The most distinctive residue of this site was a histidine on a helical face, since HPt domains typically relay phosphoryl groups through a conserved histidine. The target was an HPt domain-containing protein from Sphingomonadaceae, and the binder was an antibody Fv made of VH and VL. In these notes, structures and binding effects alike are computed inferences, not observations.

Target: MSGPDQKMEMLRERFHRRAASDRAEMVVALRQGDLPQLLRLAHGLAGIAAIFGYREVSVRASALEDGIERELDGTALADLGGALIAALDEVGGSSCDRRT

Starting binder: VH: QVQLVQSGAEVKKPGSSVKVSCKASGGSIDDDLVGWVRQAPGQGLEWVGSVVPVFDTVNYARKFQGRVTITADKSSNIAYMELTSLRFEDTAVYYCARIDLLKGLERSPNGNLGMDVWGQGTTVTVSS VL: QSALTQPPSASGSPGQSVTISCTGTYNDPGLLKYLSWYQQHAGKVPKLMIFEVSKRASGVPDRFSGSKSGNTASLTVSGLQAEDEADYYCSSFVPKTPSIVFGGGTKLTVL

Predicted starting complex, target first:
């Protein structure tokens, strides 16, 4: 069994991998206008990020999800997607003690 | 496969406290969300609160704020819920349950954020 | 008082379909995004049936389905069987707080 510090680092690393993977898929989905894929990515991130304490990711993912469901135009969705991508980039550069 | 085994039934007087334990076997609770849900006789399920042991973060339902303390001892693989200033209406079965956070991190469709493993319940009776 | 409202009871005959509703408060449009359904037989522990509105948990038959429309989530049990007689609870994960909320439960009777 891993010690507490090793377990926290393993979970943080797994979340970082998911964030990087989702970011990459989101960039592609934005370029292609793939709204169903954007919705799936945003929906999943909003839930799990909240549990893990990555509040900014959760907030931006929820905003993108809401924007897609409200059928905002492509410019507005691109802005919301860009904000979520920026929040995902911060996950890779920061510890989990960052305030939300 | 994780299993949750809870401490035995308790009979308590009003004004006292109870501490219910929830021991995991077949896996670690470190990377789970461990939630506490109660059910009064003939009533529905009611969220009490939760802990994520690896982050040592706790969240309590507003109704229980100030009376409940939820903790986890990672070395023993046990979560605890302590409820103080007991009242007659605290008579209930208290369940622990978990969300698998590693499975929640998996890509859809397997990203499950539901409580998929439940303890057997601990009956707490408050009577004078 | 719960932010999720369920009818206290529902019933159907074997082979029929029954739908159990779970309505969120009008003022929280995100309440139903992370909604689960639990089945509880008398004297037993709850069992996760549906998560994320419409996804079946492992081992749950496909005659159980979930959906939502507007501010109401629905659990539909088709091909109703005697063993489906149980209490059913909707539950929502609310990221903003974060917290979990349960509906009041619906007792499903098979006639």
């Amino acid at each position: 069994m891993s010690g507490p510090d090793q377990k926290m680092e393993m979970l943080r690393e797994r979340f970082h991998r998911r964030a990087a993977s989702d970011r990459a898929e989101m960039v592609v989905a934005l370029r292609q206008g793939d709204l169903p894929q954007l919705l799936r990515l945003a929906h999943g991130l909003a839930g799990i990020a909240a549990i893990f304490g990555y509040r900014e990711v959760s907030v931006r993912a929820s905003a993108l999800e809401d924007g897609i469901e409200r059928e905002l135009d492509g410019t507005a969705l691109a802005d919301l997607g860009g904000a979520l991508i920026a929040a995902l980039d911060e996950v890779g550069g920061s510890s989990c003690d960052r305030r939300t | 496969q994780v299993q949750l085994v809870q401490s035995g039934a308790e009979v308590k007087k009003p004004g006292s406290s109870v501490k219910v334990s929830c021991k995991a076997s077949g896996g670690s609770i470190d990377d789970d969300l461990v939630g506490w849900v109660r059910q009064a006789p003939g009533q529905g399920l009611e969220w009490v609160g939760s802990v994520v042991p690896v982050f040592d973060t706790v969240n309590y339902a507003r109704k229980f704020q100030g009376r409940v303390t939820i903790t986890a001892d990672k070395s023993s693989n046990i979560a605890y819920m302590e409820l103080t200033s007991l009242r007659f209406e605290d008579t209930a079965v208290y369940y622990c349950a978990r969300i698998d956070l590693l499975k929640g991190l998996e890509r859809s469709p397997n990203g499950n954020l539901g409580m998929d493993v439940w303890g057997q319940g601990t009956t707490v009776t408050v009577s004078s | 008082q719960s932010a999720l409202t369920q009818p206290p009871s529902a019933s159907g005959s074997p082979g029929q379909s029954v739908t159990i509703s779970c309505t969120g408060t009008y003022n929280d449009p995100g309440l139903l995004k992370y909604l689960s359904w639990y089945q509880q037989h008398a004297g037993k522990v709850p069992k996760l049936m549906i998560f994320e509105v419409s996804k079946r948990a492992s081992g749950v038959p496909d005659r159980f389905s979930g959906s939502k429309s507007g501010n109401t989530a629905s659990l539909t049990v088709s091909g109703l069987q005697a063993e489906d007689e149980a209490d059913y609870y909707c539950s929502s994960f609310v990221p903003k707080t974060p917290s979990i909320v349960f509906g009041g439960g619906t007792k499903l009777t098979v006639l």

Residues are numbered sequentially along each chain shown. The histidine was the target's His43, with Gly44, Ala46 and Gly47 beside it. VL Tyr34 lay over this patch and hydrogen-bonded through its side chain to the backbone of His43 and Gly47. Nearby, VH Leu101 and VH Phe55 met the target's Phe52. Charge framed the greasy center: VH Arg107 paired with the target's Asp22 and Glu25, and VL Lys33 with its Glu65, Asp66 and Glu69.

## Step 1: VL P29A

With VL P29A adopted, the target was predicted to be held equally tightly, and the running best stayed as it was. Pro29, in CDR-L1, had no steady target contact, and neither did Ala29. A trim at a position that touched nothing probably had little to disturb.

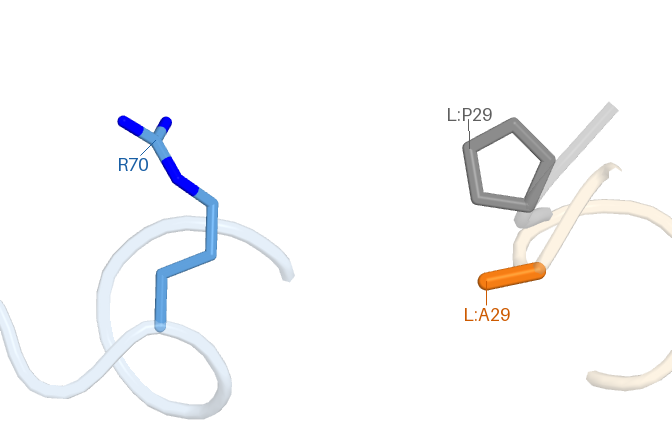
VL P29A in close-up, old side chain gray and new one orange, with the target's Arg70 in blue. These views use one predicted model apiece and draw its polar contacts as dashes; the text counts only contacts that most of the models share.

## Step 2: VH L102D + VH R107N + VL Y34F

This combination was predicted to be neutral for binding; the running best was kept. VH Leu102 had rested against the target's Leu11 and Arg14; Asp102 formed a salt bridge and a backbone hydrogen bond with Arg14. VH Asn107 lost Arg107's links to Ser21, Asp22 and Glu25. VL Phe34 lost the hydrogen bonds but still covered His43, Ala46 and Gly47. The new charge pair at Arg14 may have offset some of the losses.

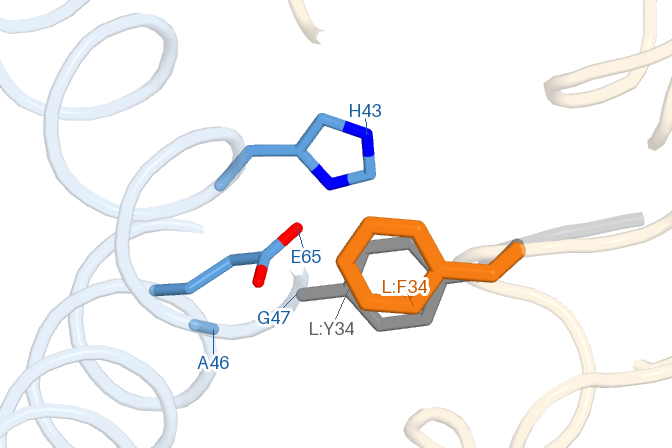
VL Y34F beside the target's His43, Ala46, Gly47 and Glu65.

## Step 3: VH L101Y + VL Y34Q + VL E52Q

Here the three substitutions were predicted to lower binding sharply, and the running best stood. VH Leu101 had lain against the target's Ile51 and Phe52, VL Tyr34 against the His43 patch, and VL Glu52 had only grazed His43. The model settled on no trustworthy arrangement for the variant, so its contacts could not be read. One plausible cost was the aromatic ring at VL 34, which Phe had kept and Gln lacked, but the substitutions were not separated.

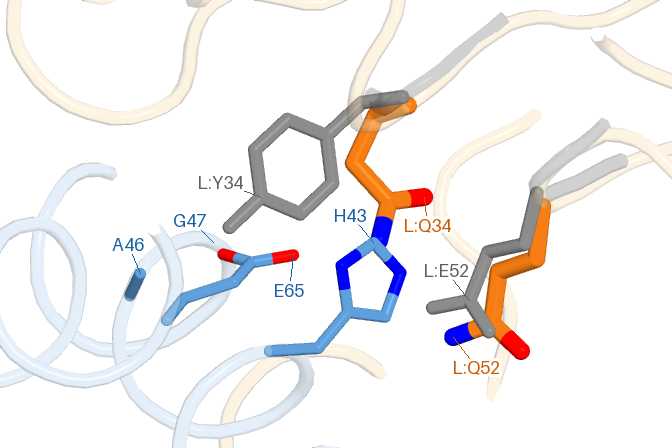
VL Y34Q and VL E52Q, laid onto the earlier design's pose, near the target's His43, Ala46, Gly47 and Glu65.

## Step 4: VH D31F

With VH D31F, the binder was predicted to rank alongside the running best, which was retained. Asp31, in CDR-H1, had touched the target's Leu11; Phe31 reached Lys7, Met10 and Leu11. VH Asp30 gained a salt bridge with Lys7, VH Phe55 met Leu11, and VL Pro95 met Gly47, while VH Lys74 let go of Pro4. A larger hydrophobic side chain suited Met10 and Leu11, yet the extra contact apparently brought no net gain.

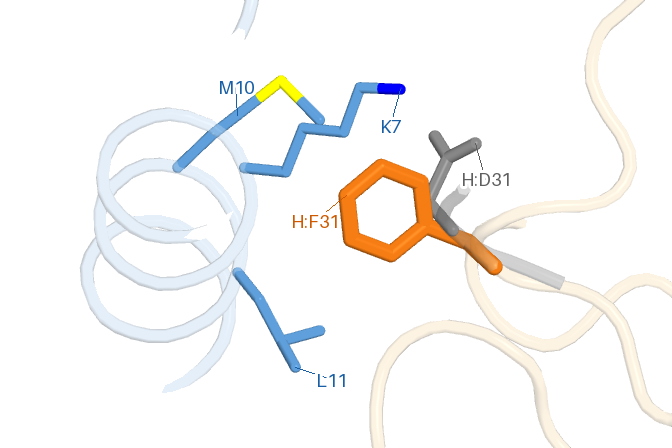
VH D31F against the target's Lys7, Met10 and Leu11.

## Step 5: VH D31E + VH L33M + VH F55Y

The predicted affinity of this triple variant, set against the running best, came out even, so nothing was carried forward. VH Glu31 moved from the target's Leu11 to Lys7. VH Met33 rested on Ile51, which Leu33 had barely reached. VH Tyr55 kept Phe52 but lost Met8. Tyr's retained aromatic ring may be why that last change was tolerated.

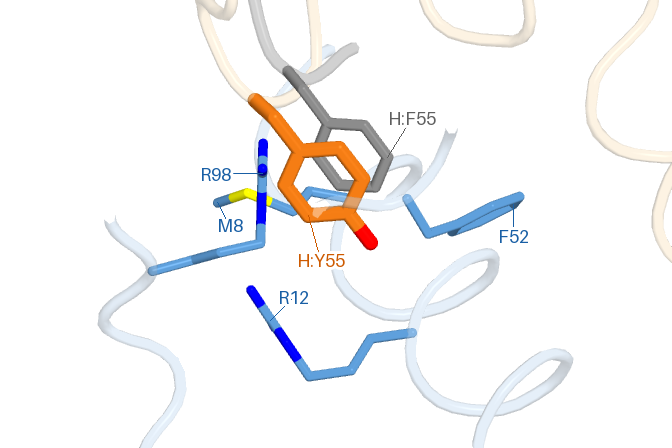
VH F55Y near the target's Met8, Arg12, Phe52 and Arg98.

## Step 6: VH D31E

With VH D31E alone, the target was predicted to be held equally tightly, and the running best remained. Glu31 touched the target's Leu11 just as Asp31 had, while VH Val54 lost its own contact there. The substitution preserved the negative charge and added only a little length, which probably explains the small effect.

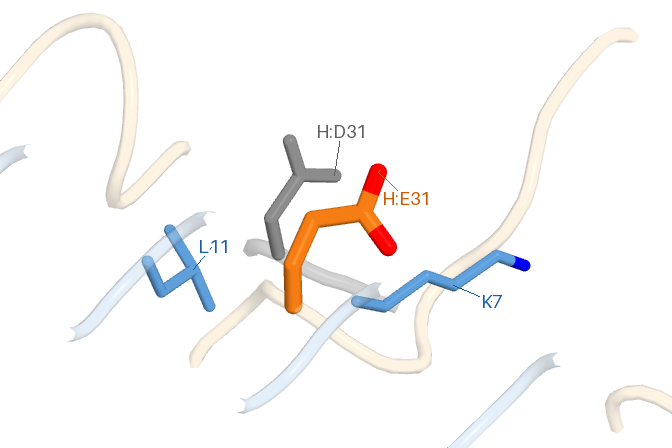
VH D31E beside the target's Lys7 and Leu11.

## Step 7: VH L101F

VH L101F was predicted to be favorable for binding, a plain improvement, and became the new running best. Leu101, in CDR-H3, had met the target's Ile51 and Phe52; Phe101 met these and Ile48 too. VH Glu106 gained a salt bridge with Arg14, while VH Leu102 lost contact with that residue. The larger aromatic side chain likely covered more of the hydrophobic surface.

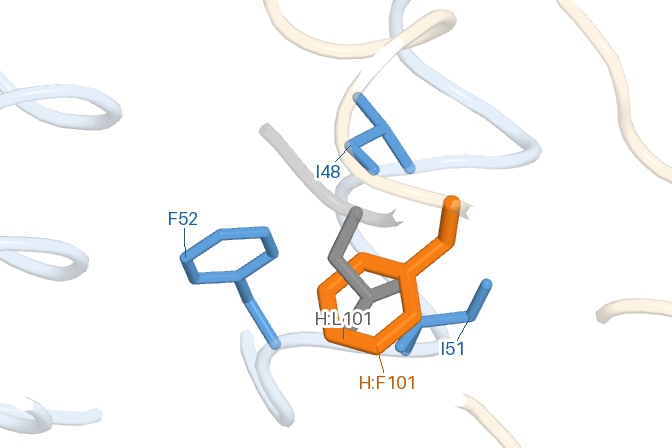
VH L101F among the target's Ile48, Ile51 and Phe52.

## Step 8: VL P29I + VL Y34V

Here the pair was predicted to lower binding sharply; the design with Phe101 stayed the running best. VL Pro29 had no steady target contact, whereas VL Tyr34 lay on the target's His43 and Gly47 and hydrogen-bonded to their backbone. No reliable pose emerged for the variant. Val34 is smaller than Tyr and has neither ring nor hydroxyl, a likely weakness, though Ile29 could not be ruled out.

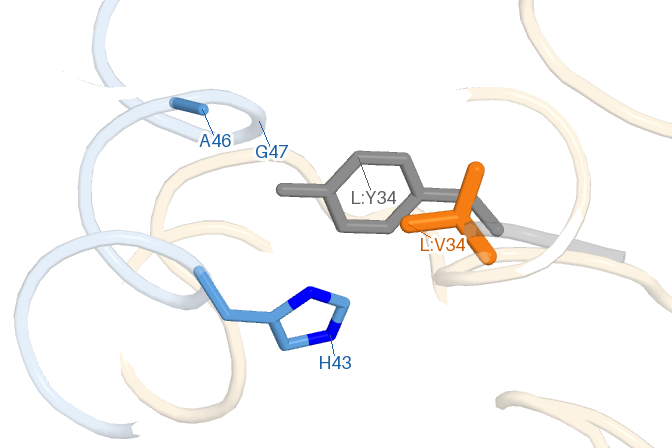
VL Y34V, laid onto the earlier design's pose, beside the target's His43, Ala46 and Gly47.

## Step 9: VH L102I

With VH L102I, the binder was predicted to rank alongside the running best, which was unchanged. Leu102 had rested on the target's Leu11, and Ile102 did the same. The two side chains are similar in size and equally greasy, so an even result was unsurprising.

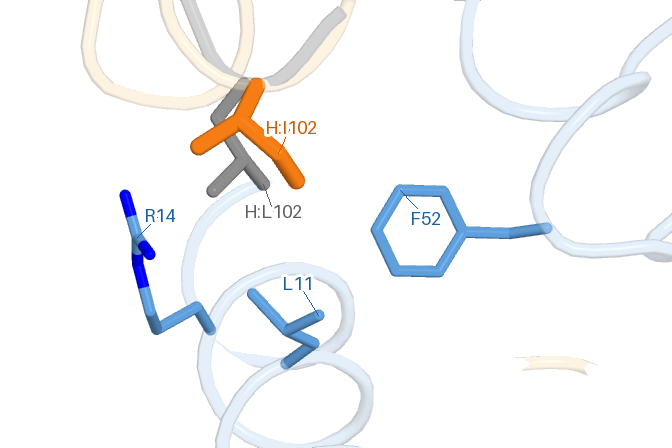
VH L102I near the target's Leu11, Arg14 and Phe52.

## Step 10: VH V54T + VH R107L

The predicted affinity of this double variant, set against the running best, came out far behind, and it was dropped. VH Val54 had lain on the target's Lys7, Met8 and Leu11. VH Arg107 had paired with Asp22 and Glu25 and hydrogen-bonded to Ser21, despite sitting near the like-charged Arg18. The variant gave no dependable pose. Thr's polarity may have suited Met8 and Leu11 poorly; the loss of Arg107's pairs was a less certain cause, since step 2 had absorbed it.

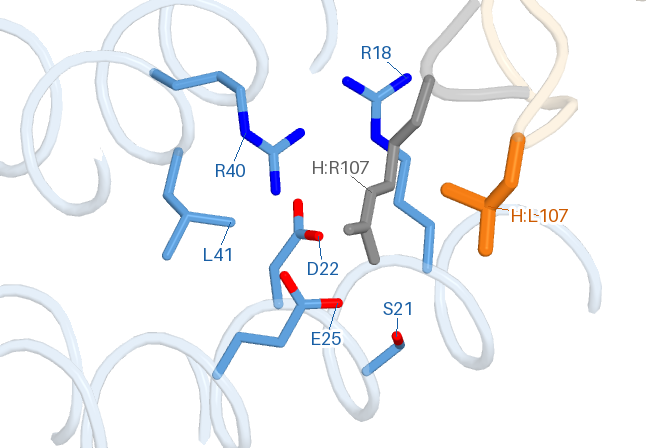
VH R107L near the target's Arg18, Ser21, Asp22, Glu25, Arg40 and Leu41.

## Step 11: VH L105D

With VH L105D adopted, the target was predicted to be held equally tightly, so the running best stayed. Leu105 had touched the target's Arg14, Phe15, Arg18 and Phe52, with a backbone hydrogen bond to Arg18; Asp105 touched nothing steadily. Three neighboring polar links also went: VH Gly104 to Arg18, VH Glu106 to Arg14 and VH Arg107 to Ser21. In exchange, VH Leu102 met Phe52, and VH Asn110 met Ile48 and hydrogen-bonded to the backbone of Gly44. These new contacts may have compensated.

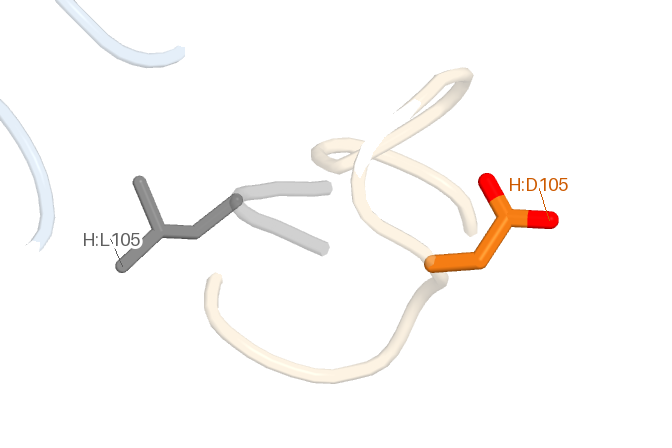
VH L105D, with the old binder laid onto the new pose; no target residue lies close enough to be drawn.

## Step 12: VH V52I + VH G104F + VL K96E

This combination was predicted to be strongly favorable for binding and became the new running best. VH Ile52 rested on the target's Ile51, which Val52 had only brushed. VH Phe104 gave up Gly104's backbone hydrogen bond to Arg18 but covered Gly44, Gly47 and Ile48. VL Glu96 made light contact with Ala50, Arg55, Val59 and Ser62, where Lys96 had none, and VL Lys33 hydrogen-bonded to Ser62. VH Leu105 lost Phe15, and VH Arg107 lost Ser21 and Glu25. Added hydrophobic cover probably helped, but the three shares could not be divided.

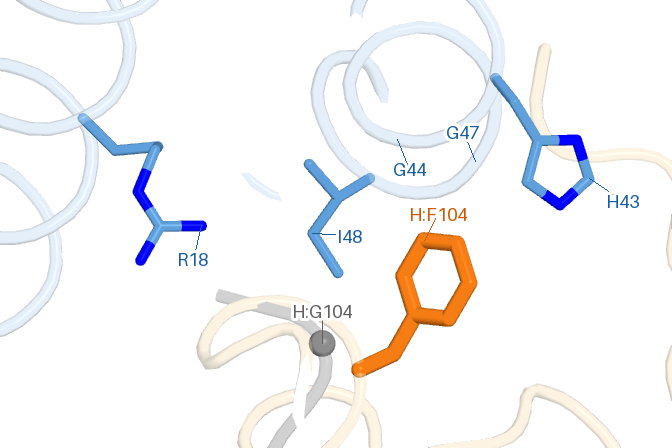
VH G104F near the target's Arg18, His43, Gly44, Gly47 and Ile48.

## Step 13: VH L102F + VH E106S + VH R107K

Here the three substitutions were predicted to lower binding sharply, and the step 12 design stayed on top. VH Phe102 kept the target's Leu11 and added Arg14. VH Lys107 kept Arg107's salt bridge with Asp22 and its contact with Arg18. VH Ser106 lost the salt bridge with Arg14. VH Asp31 also gained Leu11, VH Leu105 gained Phe15, and VH Phe104 gained a backbone hydrogen bond to Arg18. The lost charge pair was a possible cost, but step 11 had lost it without penalty, so the contacts left the size of the drop unexplained.

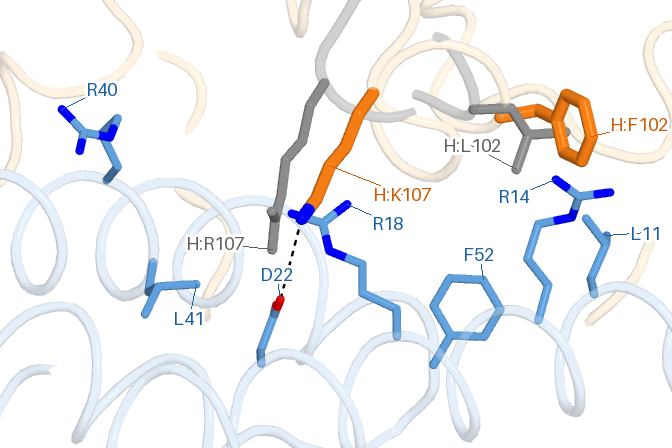
VH R107K and VH L102F near the target's Leu11, Arg14, Arg18, Asp22, Arg40, Leu41 and Phe52.

## Step 14: VH D30N + VL L32F

With VH D30N + VL L32F, the binder was predicted to rank plainly above the running best and replaced it. VH Asp30 had formed a salt bridge with the target's Lys7; the uncharged Asn30 made no steady contact. VL residue 32 touched nothing steadily as either Leu or Phe. The only gain was VL Lys33 resting on Ser62. The contacts did not account for the improvement, nor show which substitution mattered.

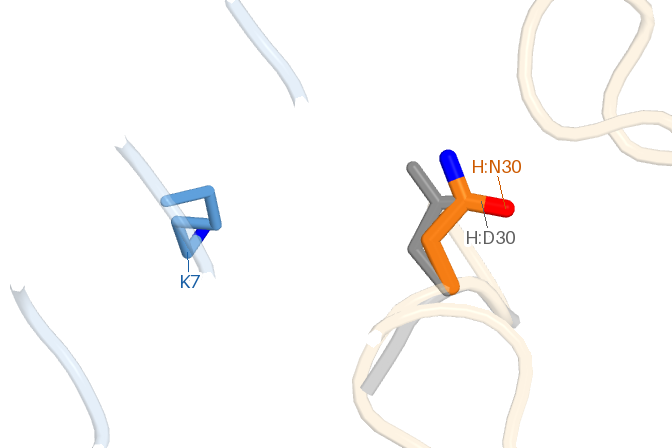
VH D30N beside the target's Lys7.

## Step 15: VH L102I + VL Y34E + VL F93I

The predicted affinity of this triple variant, set against the running best, came out far behind, and the step 14 design was kept. VH Leu102 had touched the target's Leu11, VL Tyr34 the His43 patch, and VL Phe93 Ile51. The variant's pose was too uncertain to read. VH L102I had been neutral alone in step 9, which cast suspicion on the VL changes; Glu34 would put charge where an aromatic ring had lain.

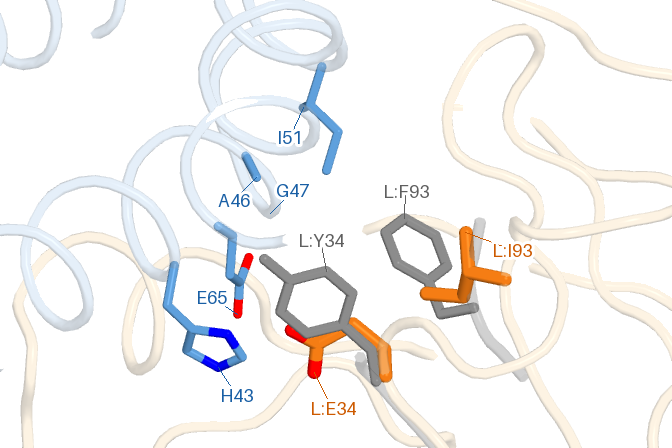
VL Y34E and VL F93I, laid onto the earlier design's pose, near the target's His43, Ala46, Gly47, Ile51 and Glu65.

## Step 16: VH F104W + VH L105R

With VH F104W + VH L105R adopted, the target was predicted to be held far more weakly, so the running best stood. VH Phe104 had covered the target's Gly44, Gly47 and Ile48; VH Leu105 had touched Arg18, Ile48 and Phe52, with a backbone hydrogen bond to Arg18. No convincing pose was found for the variant. Arg105 would bring positive charge toward Arg18, a plausible problem, though Trp104 may have contributed.

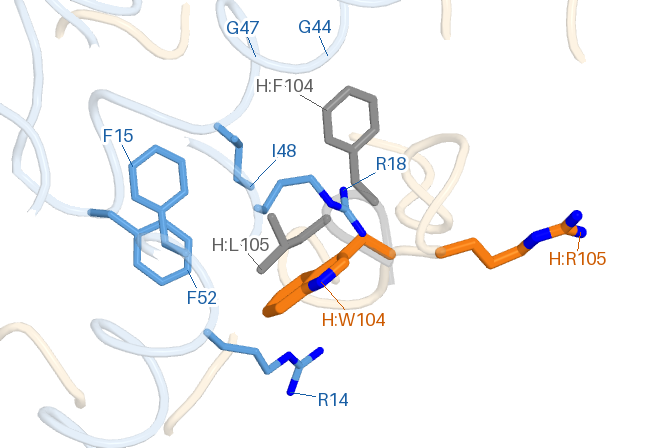
VH F104W and VH L105R, laid onto the earlier design's pose, near the target's Arg14, Phe15, Arg18, Gly44, Gly47, Ile48 and Phe52.

## Step 17: VH F55V

VH F55V was predicted to be strongly unfavorable for binding, and the running best was unchanged. Phe55, in CDR-H2, had spanned the target's Met8, Arg12, Ile51 and Phe52; Val55 held only the last two. VH Leu102 lost Leu11, and VL Lys33 exchanged its hydrogen bond to Ser62 for a salt bridge with Glu65. VH Phe104 gained a backbone hydrogen bond to Arg18, and VH Leu105 gained Phe15. The smaller, non-aromatic side chain probably left too much surface uncovered.

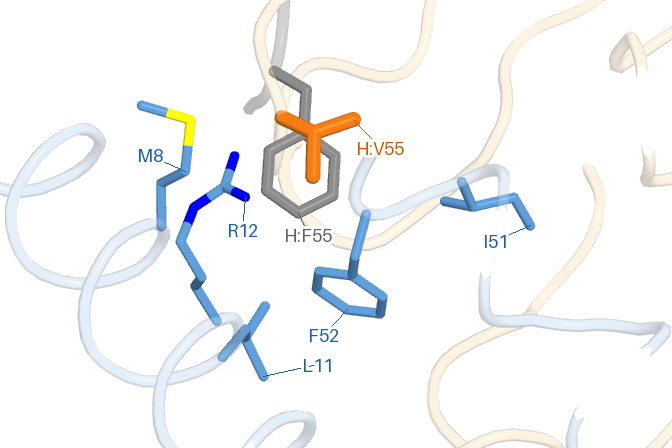
VH F55V near the target's Met8, Leu11, Arg12, Ile51 and Phe52.

## The final design

The overall best was the step 14 design, predicted to bind far better than the start. It carried VH D30N, V52I, L101F and G104F, with VL L32F and K96E.

Final binder: VH: QVQLVQSGAEVKKPGSSVKVSCKASGGSINDDLVGWVRQAPGQGLEWVGSVIPVFDTVNYARKFQGRVTITADKSSNIAYMELTSLRFEDTAVYYCARIDFLKFLERSPNGNLGMDVWGQGTTVTVSS VL: QSALTQPPSASGSPGQSVTISCTGTYNDPGLFKYLSWYQQHAGKVPKLMIFEVSKRASGVPDRFSGSKSGNTASLTVSGLQAEDEADYYCSSFVPETPSIVFGGGTKLTVL

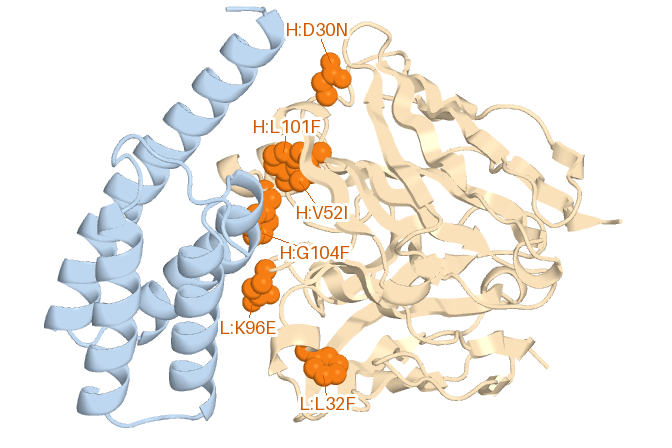
The whole final complex, target pale blue and binder pale orange, with side chains that differ from the start as orange spheres.

## What this target wants

The predictions favored broad hydrophobic cover from VH over the target's Ile48, Ile51 and Phe52. VH 55 called for a large aromatic: Val alone was costly, while Tyr was tolerated within a combination. VH 101 favored Phe over Leu; Tyr failed only in company. Phe at VH 104 and Ile at VH 52 arrived with a large joint gain, so their separate worth stayed open.

At the His43 patch, VL 34 appeared to need an aromatic ring. Phe held even in a combination, whereas Gln, Val and Glu each appeared in variants that fell far behind, never alone. VL Phe93 was best left in place, though its replacement was not isolated either.

VH 31 and VH 102 were forgiving: Phe or Glu at 31 and Ile at 102 were neutral alone. VH 105 tolerated Asp before Phe104 was present, but Arg there, near the target's Arg18, looked risky. Keeping VH Arg107 opposite Asp22 was prudent rather than proven, since Asn passed in one combination while Leu and Lys sat in failing ones. Above all, the predictions advised against shrinking the aromatic at VH 55 and, with less certainty, against polar or charged replacements within the greasy center.